The target is 8-oxo-dGTP diphosphatase from Gulosibacter: MALPQVCVTYLLRDGAQGTEVLLGRKKRGLGVSKIVGLGGKLNSGEHPRIAAVREIEEEANLFVDPGQLRHVALLTYIFGSKPALSQESWVYLCRDWIGEPAESDEVAPTWFPLSDLPLDSMWSDAQYWLPRALRGQFIRASYVFGADLHTAVASDDPSAGLPRLPPPGTLGDD

The starting design is a 74-residue minibinder: ERLLNRTVLVFFIGRAERKPEHAPAIIRFLLRELPGHPGIEEVRDAFEVGGDVPRALELLKEIAAEDDFDERLQ

Predicted complex (target, then binder):
Amino acid sequence: MALPQVCVTYLLRDGAQGTEVLLGRKKRGLGVSKIVGLGGKLNSGEHPRIAAVREIEEEANLFVDPGQLRHVALLTYIFGSKPALSQESWVYLCRDWIGEPAESDEVAPTWFPLSDLPLDSMWSDAQYWLPRALRGQFIRASYVFGADLHTAVASDDPSAGLPRLPPPGTLGDD
Amino acid sequence: ERLLNRTVLVFFIGRAERKPEHAPAIIRFLLRELPGHPGIEEVRDAFEVGGDVPRALELLKEIAAEDDFDERLQ
């Protein structure tokens, strides 16, 4: 079975205090109250770039040309205690859009300086990959979340310092 | 790598109608992704030469309604 597919986009701008990223407190669903990028689930047959543009429009009232998205991460999230939550995430950066960010029913967007990311309010894996991705490094990694559904407990990301994932096909061994 | 199908095209036309301030950018994106489609040059003429966003969107709706739309995207 293929994992459910999601996207997330981080909008970047240059401000007086350096580069800033647009994040928002999530108002509903998985991860409510966490600070996240703009994104959501892909529709059936939908290209990830199209999903990203659709979610940006819906959540922040902006239009982004899909060609202006830079793919910076492909992440696999594994929730062993609740496998239905497991997913693959397409992560984009973008510096060019039409419109002004606006609050929606899904998120309340706010600009954060890259020097002071709100990592304690984000999903726990973000501390390992997000700063690198925001600088334009491509990240392909898997993160396993523990039974609390909030804490990353294993990864194949060598920078994480977490216990390593077993090779594919061995996770089902008892 | 094809980004558009009928469903995606209809979605963006609807957004352009609901968000007129975004419509020029949306139409420009759609024109880029449909270069070989019958009728696209009439859309381009209405939009780029005429500056007629409502006409361009009307023509795009006609394209989206074609029975063989997805077959023609080859």

The site on the target runs from H47 through a helix bearing I50, V53, R54 and E57, then along N61, L62, F63 and D65 to P66, with I98 alongside. The binder meets it with its first two helices and adjoining loops. All structures and binding effects here are computed, so however believable, they remain unmeasured predictions.

The first candidate, R32->L in binder helix 2, is expected to reduce affinity sharply. The arginine forms a salt bridge with target D65, which leucine cannot do, and the mutant has no reliable modelled pose. The charge pair probably helps anchor this end of the interface.

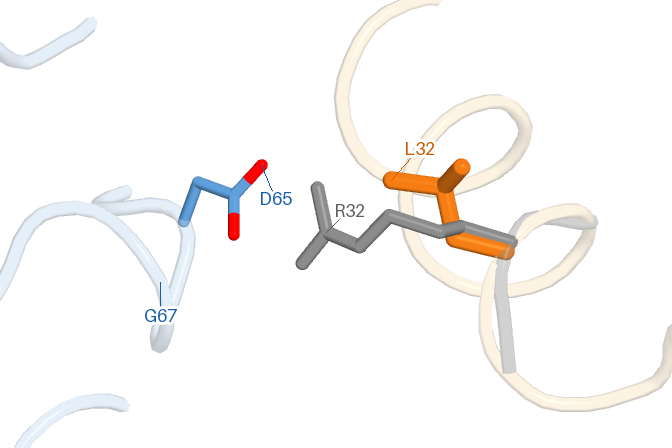
R32->L laid onto the earlier pose, with the old side chain gray, the new one orange, and target residues D65 and G67 blue. Each close-up shows one of several predicted models, with close polar atoms joined by dashes; some don't hold up in repeat predictions, and the text doesn't count them.

H22->W, also in helix 2, outperforms the starting design in silico by a wide margin. Histidine lies against target L62, F63 and I98; tryptophan keeps these contacts and reaches E57 and N61 too. Its larger ring system likely covers this partly hydrophobic patch more fully. This becomes the best design so far.

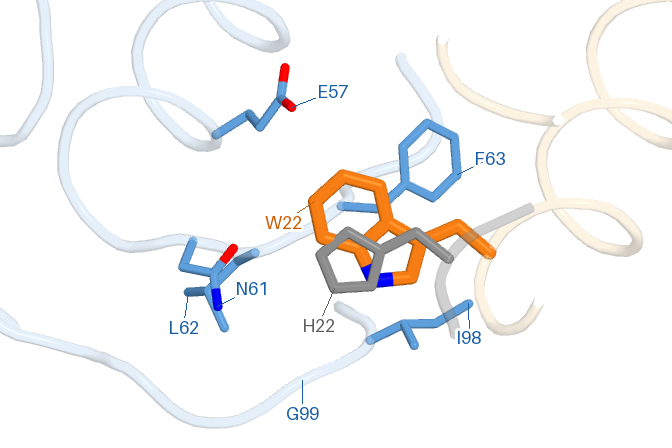
H22->W among target E57, N61, L62, F63, I98 and G99.

V8->L in helix 1 underperforms heavily in silico. Both side chains touch target I50, but binder L3 loses its contact with target R49. The longer leucine may crowd a spot that valine already fills.

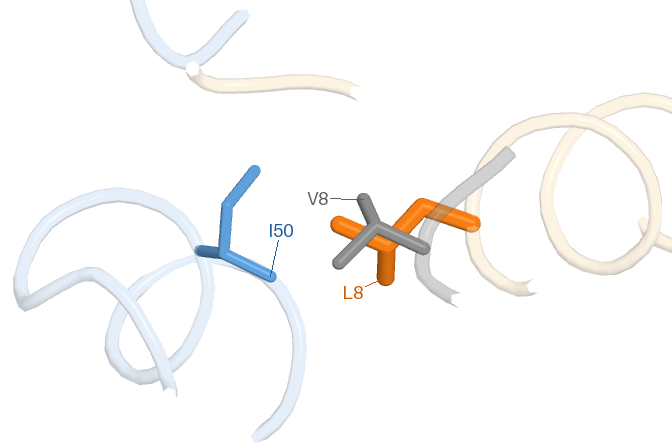
V8->L beside target I50.

Together, E1->L and H37->F are expected to enhance affinity. At the binder's N-terminus, leucine rests against target H47, which glutamate only grazes, while loop position 37 makes no lasting contact with either side chain. The added packing is a plausible cause, though neither mutation is tested alone. Both are carried forward.

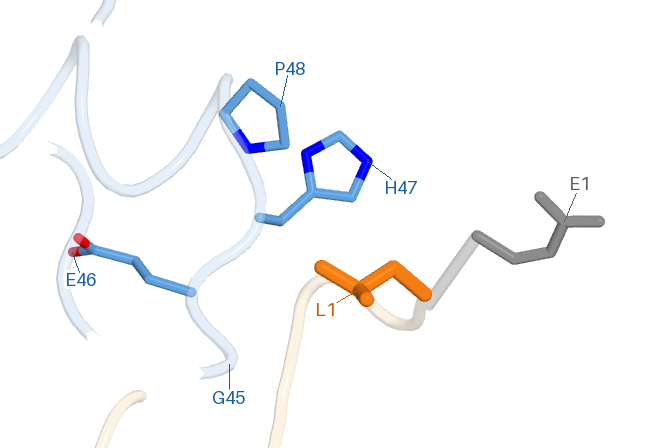
E1->L near target G45, E46, H47 and P48.

The pairing of R2->Y and I26->V underperforms the best design so far in silico. Tyrosine in the binder's opening loop only brushes target H47, as arginine does, and valine in helix 2 still meets target F63. A smaller side chain may cover that ring less well, but the two effects cannot be separated.

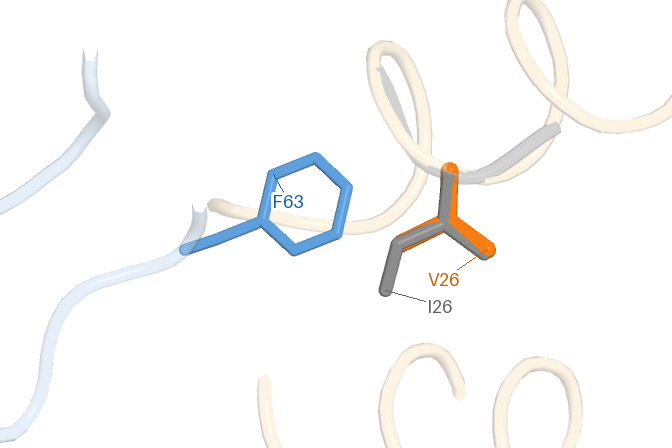
I26->V beside target F63.

E62->R in binder helix 4 is expected to leave affinity about the same. Neither residue engages the target, which probably explains why reversing the charge matters so little. The glutamate stays.

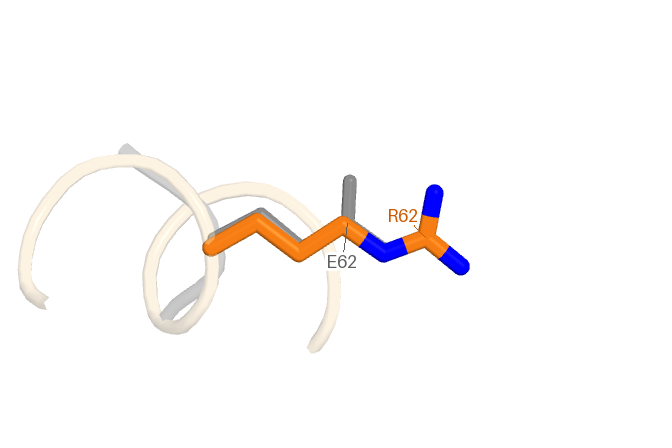
E62->R, with no target residue close enough to draw.

Combining K19->T with R32->Y is expected to reduce affinity greatly. In the best design so far, binder K19, in the loop between helices 1 and 2, hydrogen-bonds to target N61, and R32 pairs with target D65. The candidate replaces both and cannot be placed confidently. Tyrosine, like leucine earlier, lacks the positive charge, although this pair alone cannot assign blame.

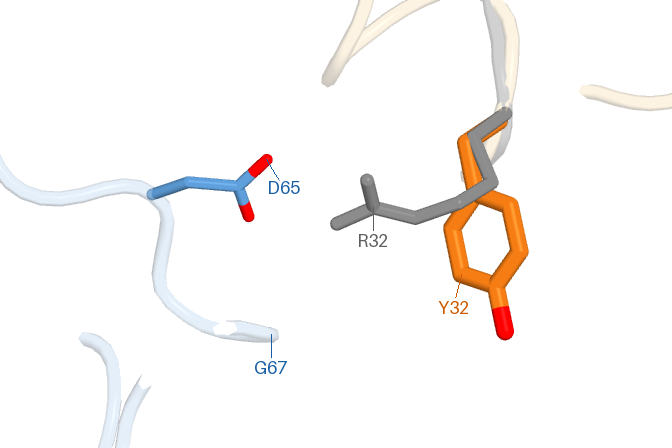
R32->Y laid onto the earlier pose, near target D65 and G67.

With G50->D in binder helix 3, performance in silico is essentially unchanged. The position has no steady contact with the target before or after, and the mutation is not kept.

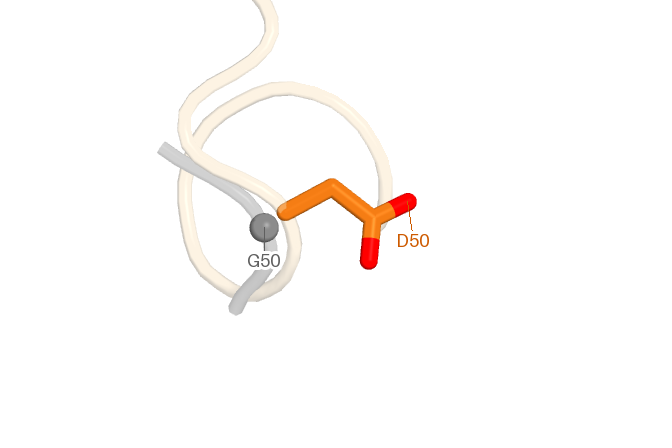
G50->D, with no target residue near enough to show.

F11->E in helix 1 is expected to enhance affinity. Phenylalanine leans on target R54, whereas glutamate makes no persistent contact, and neighboring binder F12 now reaches target P66. An acidic residue may suit the surroundings of R54, or removing the ring may let the helix settle, but no new salt bridge appears. This candidate becomes the best design so far.

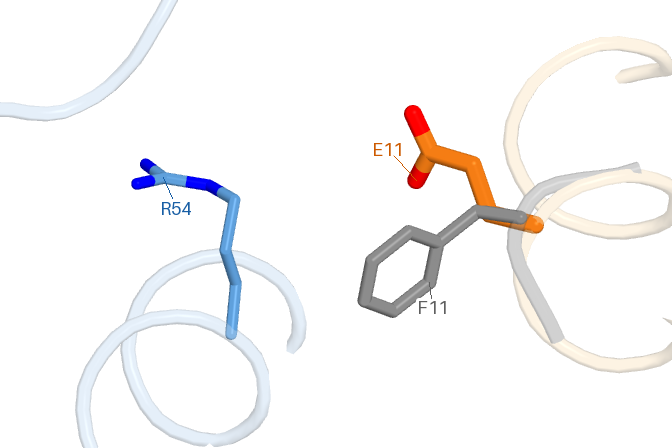
F11->E near target R54.

The candidate carrying L3->S and W22->F underperforms in silico. Serine in the opening loop keeps target H47 and I50 but loses R49, and phenylalanine in helix 2 no longer reaches target N61. Binder R18 also loses a salt bridge with target E57, K19 moves against E57, and binder R15 approaches the like-charged target R54. Either smaller side chain could be responsible.

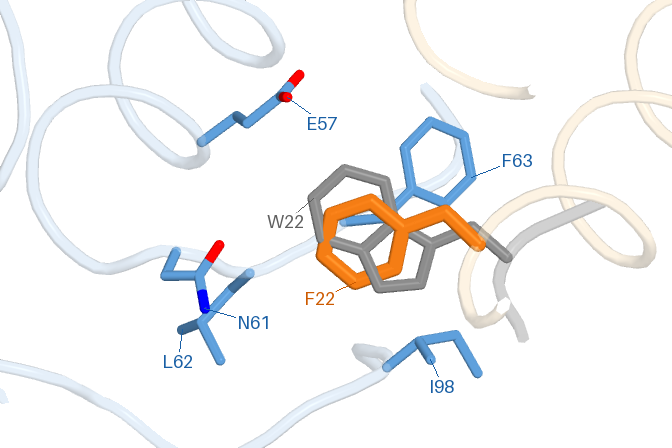
W22->F among target E57, N61, L62, F63 and I98.

For I26->D in helix 2, a large reduction in affinity is expected. Isoleucine sits against target F63, while aspartate makes no stable contact. Binder R15 and K19 move onto F63, but F12 loses target V53 and F63, and K19 loses its hydrogen bond to N61. Burying a charge beside an aromatic ring is costly, which may explain the wider disruption.

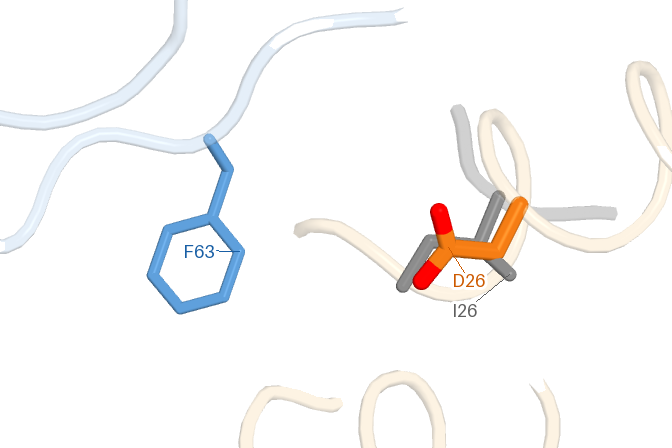
I26->D beside target F63.

F29->I, further along helix 2, performs about as well in silico as the best design so far. Phenylalanine touches target D65 and P66, and isoleucine touches F63 and D65. Elsewhere, binder L3 trades target R49 for P66, R15 gains F63, F12 loses V53 and A25 loses F63. Gains and losses seem to balance, and F29 stays.

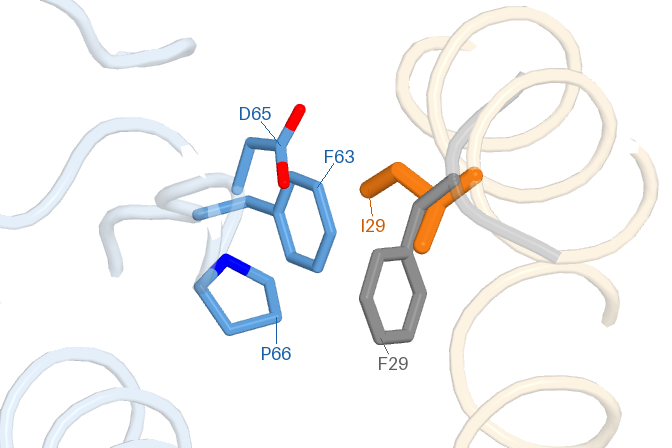
F29->I near target F63, D65 and P66.

Little change in affinity is expected from F12->M with Q74->R. Methionine in helix 1 retains target F63 and P66 but gives up I50 and V53, while the binder's C-terminal residue stays clear of the target. The contacts do not explain why this loss is tolerated, and neither mutation is kept.

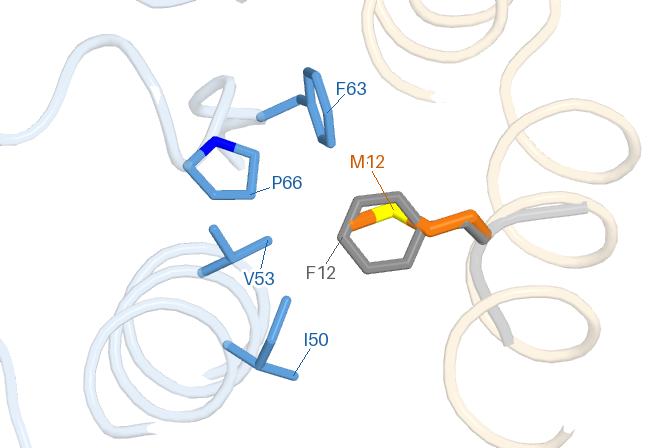
F12->M among target I50, V53, F63 and P66.

R15->N in helix 1 is expected to reduce affinity severely. Arginine both lies along target E57 and forms a salt bridge with it; with asparagine, no dependable pose emerges. The shorter, neutral side chain probably lacks the reach and charge this spot needs.

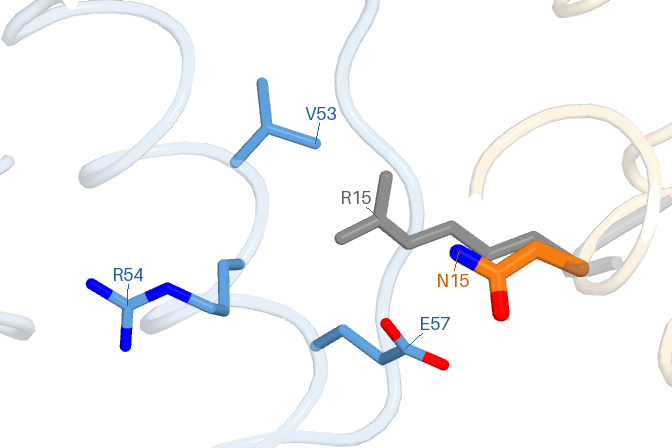
R15->N laid onto the earlier pose, near target V53, R54 and E57.

E21->Q with F29->I, both in helix 2, roughly matches the best design so far in silico. Glutamine gives up a marginal contact with target I98, and isoleucine again swaps target P66 for F63, which binder R15 gains and A25 loses. Position 29 appears to accept either hydrophobic residue. Neither mutation is carried forward.

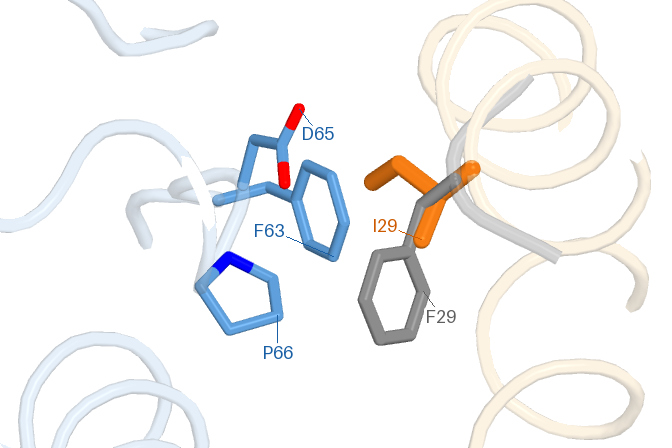
F29->I, from the candidate with E21->Q, near target F63, D65 and P66.

On its own, K19->T is expected to have little effect on affinity, and it is not kept. The loop's hydrogen bond to target N61 disappears, while binder E21 settles against target I98. That bond seems dispensable, which points to R32->Y as the likelier cause of the earlier pair's large drop, although the background now includes F11->E.

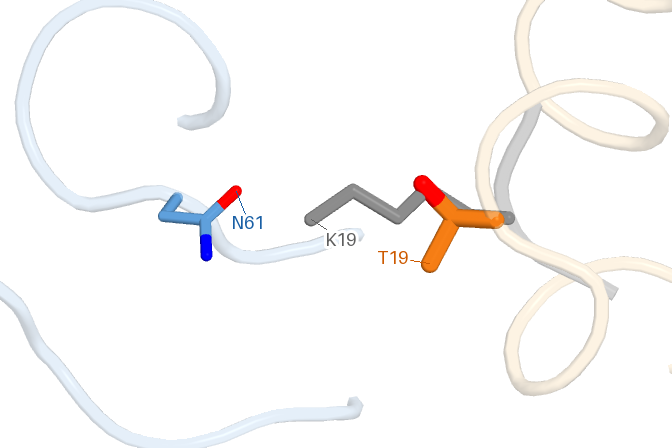
K19->T beside target N61.

The best design overall carries E1->L, F11->E, H22->W and H37->F. It far outperforms the starting design in silico, and its interface is predicted with confidence.

Its sequence is: LRLLNRTVLVEFIGRAERKPEWAPAIIRFLLRELPGFPGIEEVRDAFEVGGDVPRALELLKEIAAEDDFDERLQ

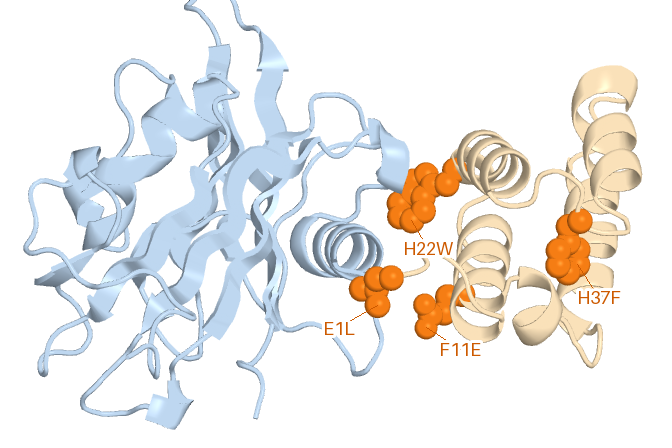
The final complex, with the target pale blue, the binder pale orange, and side chains that differ from the start as orange spheres.

For this target, the predictions favor a hydrophobic center flanked by positive charges. Binder R15 pairs with target E57, supported by R18, and binder R32 pairs with target D65. Around target F63, they favor tryptophan at binder position 22 and isoleucine at 26, with some freedom among hydrophobic residues at 12 and 29. Near target I50 and H47, they favor a compact valine at 8 and, less certainly, leucines at 1 and 3. Glutamate is preferred to phenylalanine at 11, while the hydrogen bond from 19 appears optional.

The changes to avoid are neutral replacements for R15 or R32, extra bulk at 8, and an acidic residue facing target F63. Mutations away from the interface, as at binder positions 50 and 62, offer little predicted gain.